# Tuning a nanobody against a Streptomyces CdiI immunity protein

The target, a CdiI immunity protein domain-containing protein from Streptomyces: MTAMAVSPATRQLCDAMFPDDEAASVLALLDLYTGAECERVHQAVIRLSGGRLGRLRIWLDEAKRNPETVLWFGESPSDVSQDTHTFGVEFINGFLDRHLDTPAEPTGE

The starting nanobody, numbered sequentially along its chain: QVQLQESGGGLVAAGGSLRLSCAASGNIFIILIMGWYRQAPGKERELVASIFSESYTDYADSVKGRFTISRDNAKNTVYLAMASLKPEDTAVYYCAALALVRTSGSSTRLGLRDYWGQGTQVTVSS

Here is the predicted structure of the unmutated complex.
Amino acid sequence: MTAMAVSPATRQLCDAMFPDDEAASVLALLDLYTGAECERVHQAVIRLSGGRLGRLRIWLDEAKRNPETVLWFGESPSDVSQDTHTFGVEFINGFLDRHLDTPAEPTGE
Amino acid sequence: QVQLQESGGGLVAAGGSLRLSCAASGNIFIILIMGWYRQAPGKERELVASIFSESYTDYADSVKGRFTISRDNAKNTVYLAMASLKPEDTAVYYCAALALVRTSGSSTRLGLRDYWGQGTQVTVSS
């Protein structure tokens, strides 16, 4: 279990972003990612989550497949392109919120 | 530089099925969201279905249970399986993608861009 290996900076970010009663859940979720650039990825997904556990889980799933994407979004200053109608993180998190707020489909496929 | 190409539209009888495909090509680092929007004459473009990553989906209420979105990341292709089609599903269907692309002249700098296909007509006859 790597929860005890979380740096003081990462723990401080968790405490700033999540309610105290969710701290253990956050640390347990962070243990699901042990890949490349682990501390950077952990800090990036915490920022991307905006303090919502459901978002944290989904961004961690994305980090398992594409850590570079998570680092790009979580470490970039606001990167608004004049050629898009999106604001990056806010657009994606809006999608994730709609997914998370929708009643669950039947499990199985 | 990045292009989305739809296929699979056409004329179909009510109750029928169609499968739309949309392949993305070009200088793409990763595609985050792919999806389908539709626009009927005189109406605003509306989301039909979209998929984040490989499995997180969002559907318009009017198509839930009848349409299924899926994607093949190896081919950068999204599919829309449409079943139990109704005349009110008649519209131009647009493929859309939100992607990270390499910005001009840089192998390491990325930018977030949205892309749209030209649209494919789906007509459902009663």

The site is mostly helical. The target's Ile58, Trp72, Phe73, Phe91, Ile92, Phe95 and Leu96 offer hydrophobic surface, while Asp61, Glu62, Arg65, Glu68 and Arg98 supply charges. All structures and binding changes here come from a computational model, not from measurement.

Each design is compared with the reference, the best so far. Swapped residues belong to the binder, and the partners they touch belong to the target.

## S50D/Y56F/L112F

In CDR2, Ser50 grazes Phe95, while Tyr56 lies against Ile58 and His99 and hydrogen-bonds to Asp61. CDR3's Leu112 rests on Trp72 and Phe73. How does this variant stack up against the reference?

Result: Behind it in predicted binding. No reliable pose emerges. The charge near Phe95, the missing hydroxyl or the bulkier ring could each be responsible.

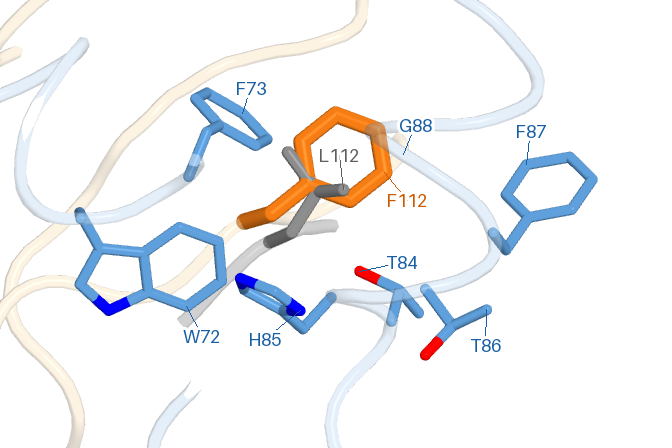
L112F near the target's Trp72 and Phe73, with the old side chain gray, the new one orange and target residues blue. Only one of the repeated predictions is pictured each time, with dashes for its possible hydrogen bonds; the text counts only contacts that most of the models share.

## L32F

CDR1's Leu32 sits against Thr69 and Phe73. Does phenylalanine help or harm?

Result: It harms predicted binding. The placement becomes uncertain, perhaps because a broad, rigid ring fits poorly here.

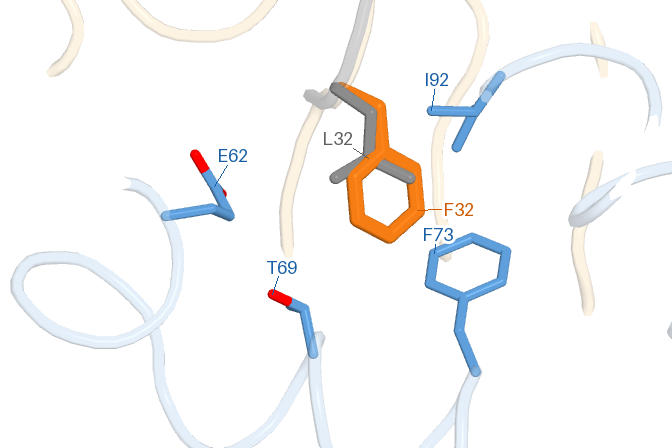
L32F with the target's Glu62, Thr69, Phe73 and Ile92.

## S53T

CDR2's Ser53 hydrogen-bonds to Glu62 and Arg65. What's the likely effect of threonine?

Result: Likely a loss in binding, with no dependable pose. The hydroxyl survives, but the added methyl may crowd it out of position.

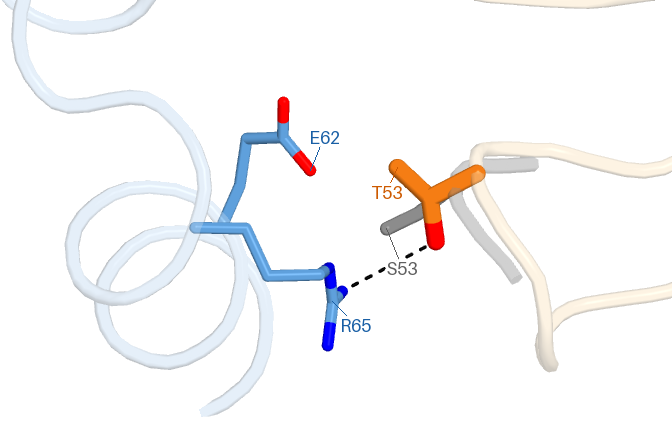
S53T beside the target's Glu62 and Arg65.

## F52S/D58E

CDR2's Phe52 nestles among Ile58, Ile92, Phe95 and Leu96. Asp58 touches Phe95 and forms a salt bridge with Arg98. Does this pair make a better binder?

Result: No, a far worse one by prediction, with an uncertain pose. Removing the ring probably empties a hydrophobic hollow, though the longer acid may contribute.

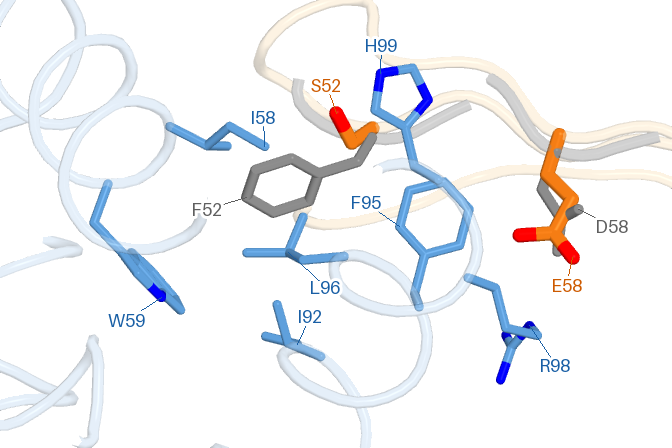
F52S/D58E laid onto the earlier pose, near the target's Ile58, Phe95, Leu96 and Arg98.

## I33D/S53H/L112S

CDR1's Ile33 contacts Phe91 and Phe95, Ser53 bonds to Glu62 and Arg65, and Leu112 covers Trp72 and Phe73. What should these swaps do to binding?

Result: Probably weaken it greatly. The model cannot settle on a pose. Polar side chains plausibly suit these aromatic surfaces poorly, and histidine may overfill serine's place.

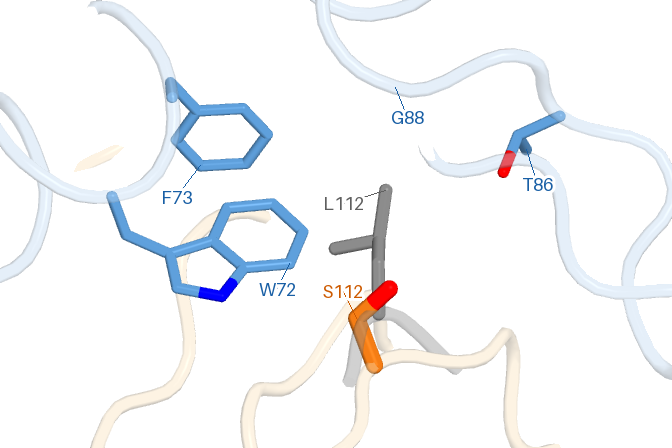
L112S laid onto the earlier pose, by the target's Trp72 and Phe73.

## L110W

CDR3's Leu110 leans on Trp72. Is tryptophan's effect on affinity positive, negative or null?

Result: Negative, the model predicts. Without a trustworthy pose, excess bulk is only a guess.

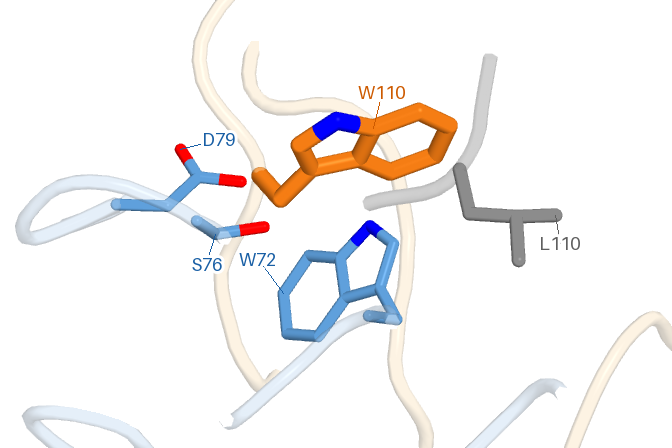
L110W laid onto the earlier pose, near the target's Trp72, Ser76 and Asp79.

## L32R/Y56L/G111N

Leu32 touches Thr69 and Phe73, Tyr56 meets Ile58, His99 and Asp61, and CDR3's Gly111 brushes Trp72. How does this variant compare?

Result: Ahead in predicted binding, so it becomes the reference. Arg32 keeps leucine's contacts and adds a salt bridge to Glu62. Leu56 trades the Asp61 bond for contact with Phe95, and Asn111 reaches Val80. The binder's Arg102 also pairs with Glu68, although its Thr57 loses a backbone bond to His99. The salt bridges may help, but no swap can be credited alone.

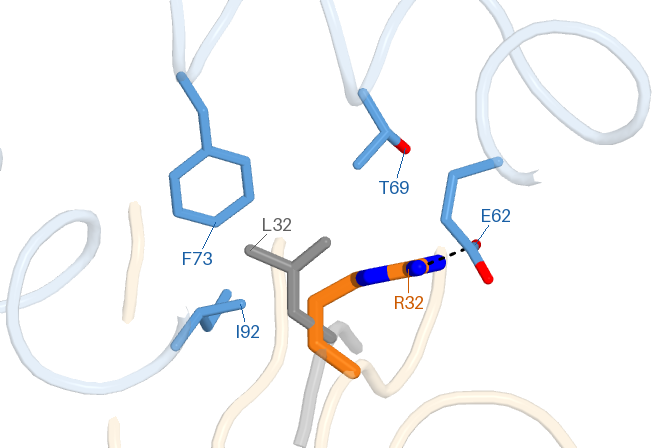
L32R among the target's Glu62, Thr69, Phe73 and Ile92.

## N111Y

Asn111 now rests against Val80. Does tyrosine help or harm?

Result: It harms predicted binding badly. Tyr111 still touches Val80, so the contacts don't explain the drop.

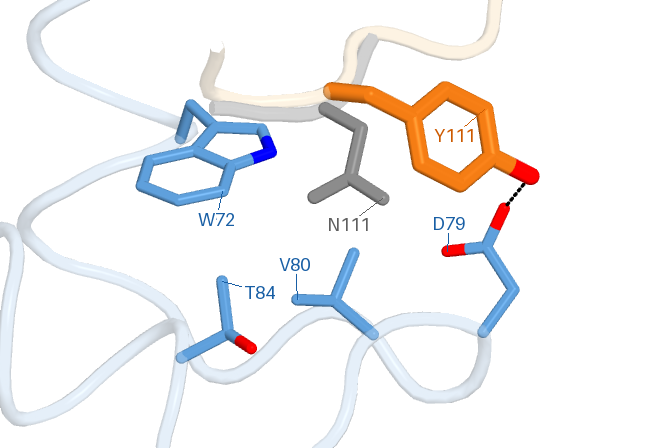
N111Y near the target's Trp72, Asp79, Val80 and Thr84.

## R102V

CDR3's Arg102 forms a salt bridge with Glu68. What's the likely effect of valine?

Result: Likely a large loss in binding, and the pose becomes unreliable. Valine cannot pair with Glu68, suggesting that this reference depends on arginine's charge or reach.

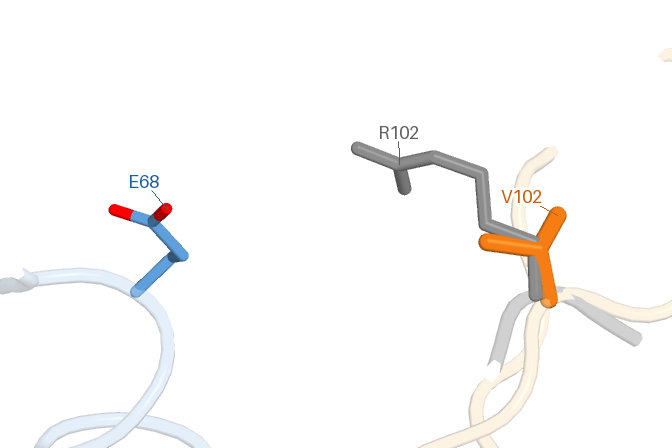
R102V with the target's Glu68.

## L56Y/D58N

Leu56 contacts Ile58, Phe95 and His99, while Asp58 touches Phe95 and pairs with Arg98. Do these swaps make a better binder?

Result: Yes, by prediction, and both carry forward. Tyr56 regains its Asp61 bond. Asn58 gives up the salt bridge but hydrogen-bonds to the backbone of Phe95 and His99. The binder's Thr57 and Tyr59 add backbone bonds to His99 and Arg98, respectively. Unlike aspartate, asparagine can donate hydrogen bonds, which may suit this helix end, though the swaps share the credit.

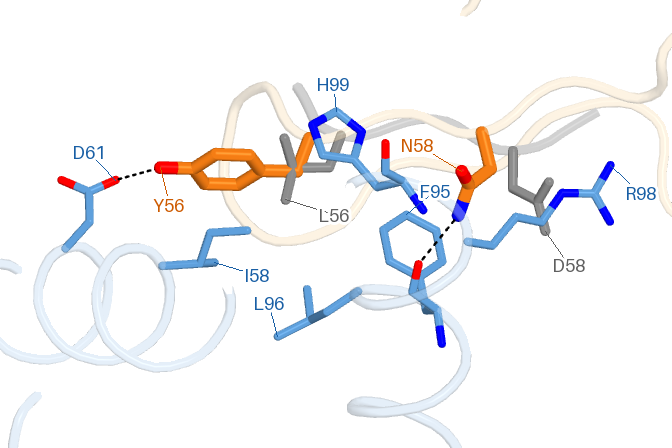
L56Y/D58N with the target's Asp61, Phe95, Arg98 and His99.

## I30V/L100P/L112A

CDR1's Ile30 touches Asn66. In CDR3, Leu100 lies on Thr69 and Trp72, and Leu112 on Trp72 and Phe73. What should this trio do to binding?

Result: Probably weaken it sharply. The pose shifts: Val30 only skims Thr69, Pro100 moves to Phe87 and Phe91, and Ala112 has no lasting contact. The binder's Leu110 also loses a backbone bond to Trp72. The leucines plausibly anchor CDR3.

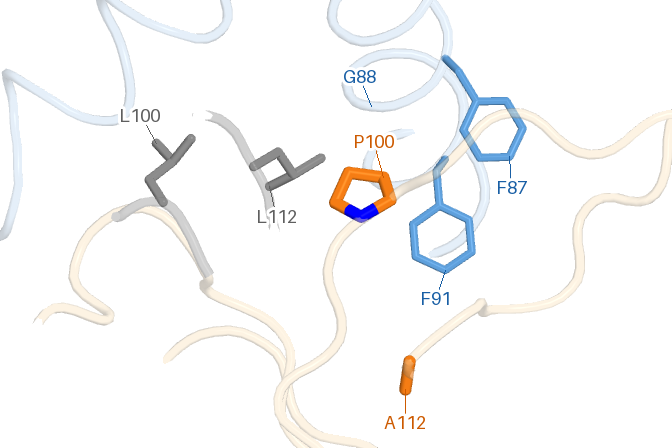
L100P/L112A, with the old binder laid onto the new pose, near the target's Phe87, Gly88 and Phe91.

## R32I

Arg32 pairs with Glu62 and lies along Thr69, Phe73 and Ile92. Is isoleucine's effect on affinity positive, negative or null?

Result: Positive in the model, giving a new reference. Ile32 keeps Phe73 and Ile92, and the binder's Phe52 now touches Glu62. A compact hydrophobe seems to fit better than a partly buried charge, even one with a salt bridge.

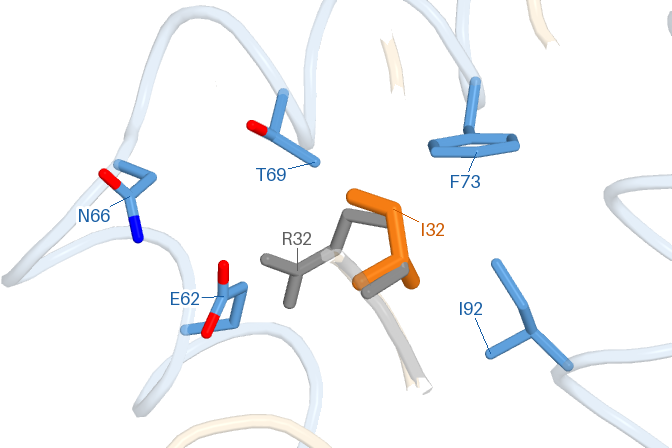
R32I among the target's Glu62, Thr69, Phe73 and Ile92.

## F29I/L100I

CDR1's Phe29 rests on Glu68, and Leu100 on Thr69 and Trp72. How does this variant stack up?

Result: Behind in predicted binding. Ile29 loses steady contact, Ile100 exchanges Thr69 for Phe73, and the binder's Leu110 drops its backbone bond to Trp72. Shape apparently matters as well as hydrophobicity, at one position or both.

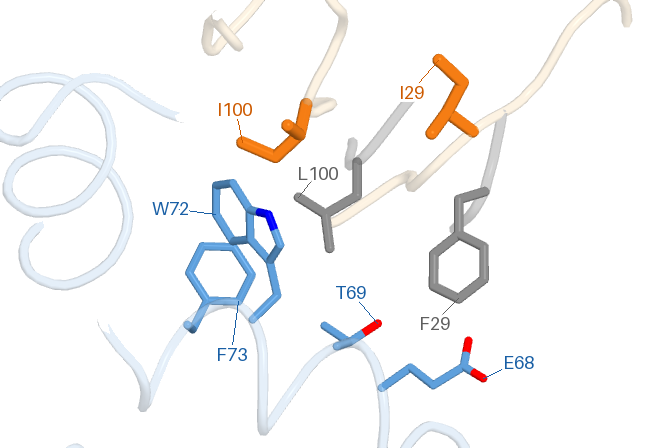
F29I/L100I with the target's Glu68, Thr69, Trp72 and Phe73.

## Y56N/R109H

Tyr56 spans Ile58, His99 and its hydrogen-bond partner Asp61. CDR3's Arg109 forms a salt bridge with Asp79. Does this pair help or harm?

Result: It harms predicted binding considerably. Asn56 retains only Ile58, His109 makes a hydrogen bond to Asp79 in place of the salt bridge, and the binder's Tyr59 releases Arg98. Lost packing, lost charge or both may be responsible.

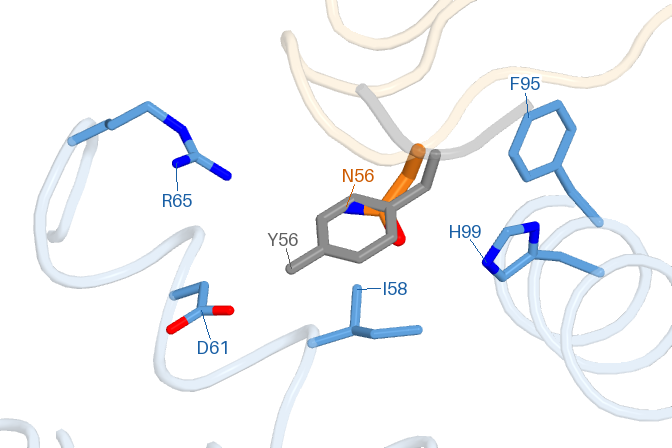
Y56N near the target's Ile58, Asp61 and His99.

## I30N/E54G/N111V

Ile30 touches Asn66, CDR2's Glu54 lies against Arg65, and Asn111 now just brushes Trp72, Val80 and Thr84. What's the likely effect?

Result: Likely no real change in binding, so the reference stays. Asn30 hydrogen-bonds to Glu62, Arg65 and Thr69, while Gly54 and Val111 make no steady contact. The binder's Arg71 approaches the target's Arg65, and repulsion may offset the new bonds.

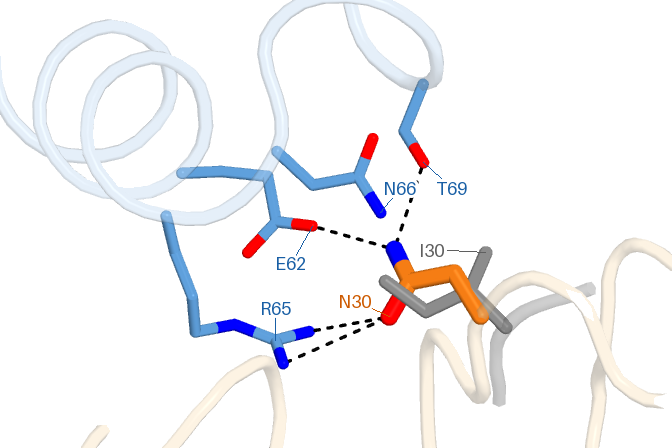
I30N with the target's Glu62, Arg65, Asn66 and Thr69.

## I30N/N111V

Here Glu54 stays, while Ile30 by Asn66 and the lightly engaged Asn111 change again. Does this make a better binder?

Result: No, predicted binding is about the same. Asn30's bonds and the arginine proximity recur, and the binder's Arg109 exchanges its salt bridge for a bond to Asp79's backbone. The matching outcome suggests Glu54 contributes little.

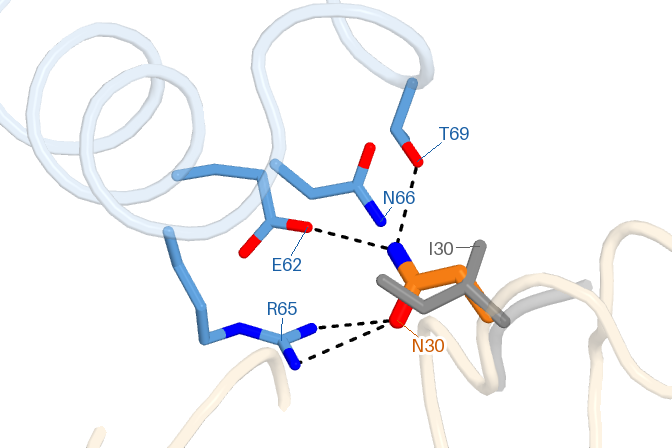
I30N beside the target's Glu62, Arg65, Asn66 and Thr69.

## V101I

CDR3's Val101 has no persistent target contact. What should isoleucine do to binding?

Result: Probably nothing, and the reference stands. Ile101 also stays clear of the target, which likely explains the tie.

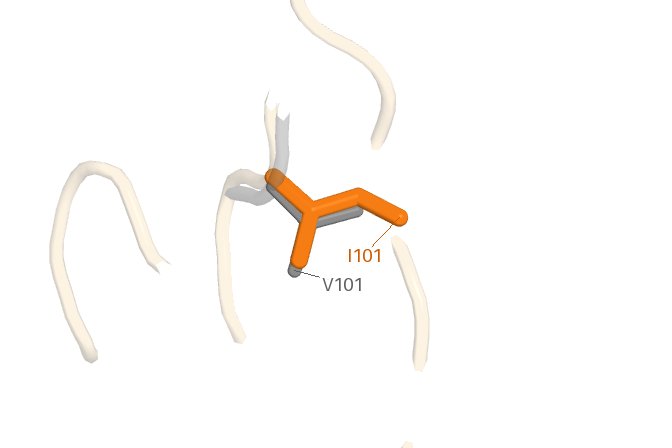
V101I, with no target residue close enough to draw.

## The best design

The best design carries L32I/D58N/G111N. It has a confidently modelled interface and far better predicted binding than the start.

Its sequence: QVQLQESGGGLVAAGGSLRLSCAASGNIFIIIIMGWYRQAPGKERELVASIFSESYTNYADSVKGRFTISRDNAKNTVYLAMASLKPEDTAVYYCAALALVRTSGSSTRLNLRDYWGQGTQVTVSS

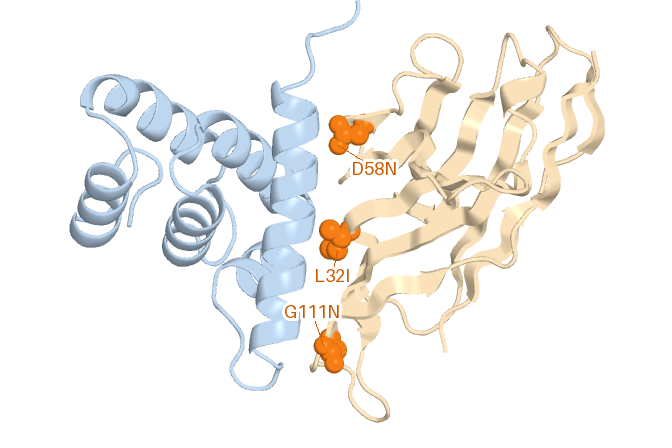
The final complex, with the target pale blue, the binder pale orange and side chains that differ from the start as orange spheres.

## What this target wants

The predictions favor a well-fitted hydrophobic center. The binder's Phe52 fills the hollow around the target's Ile58, Ile92, Phe95 and Leu96, with isoleucines at binder positions 32 and 33 covering neighboring aromatics. Leucines at 100, 110 and 112 gather around the target's Trp72.

At the edges, they favor precise polar contacts: a small Ser53 for the target's Glu62 and Arg65, Tyr56 for its Asp61, and Asn58 for the backbone of its Phe95 and His99. The binder's Phe29, Arg102 and Arg109 look worth keeping, although Arg102 has no steady contact in the final model. Binder positions 30, 54 and 101 appear more forgiving.

The predictions argue against large aromatics at binder positions 32, 110 and 111, against enlarging Ser53, and against shrinking or charging the hydrophobic anchors, though much of that last evidence comes from combined swaps.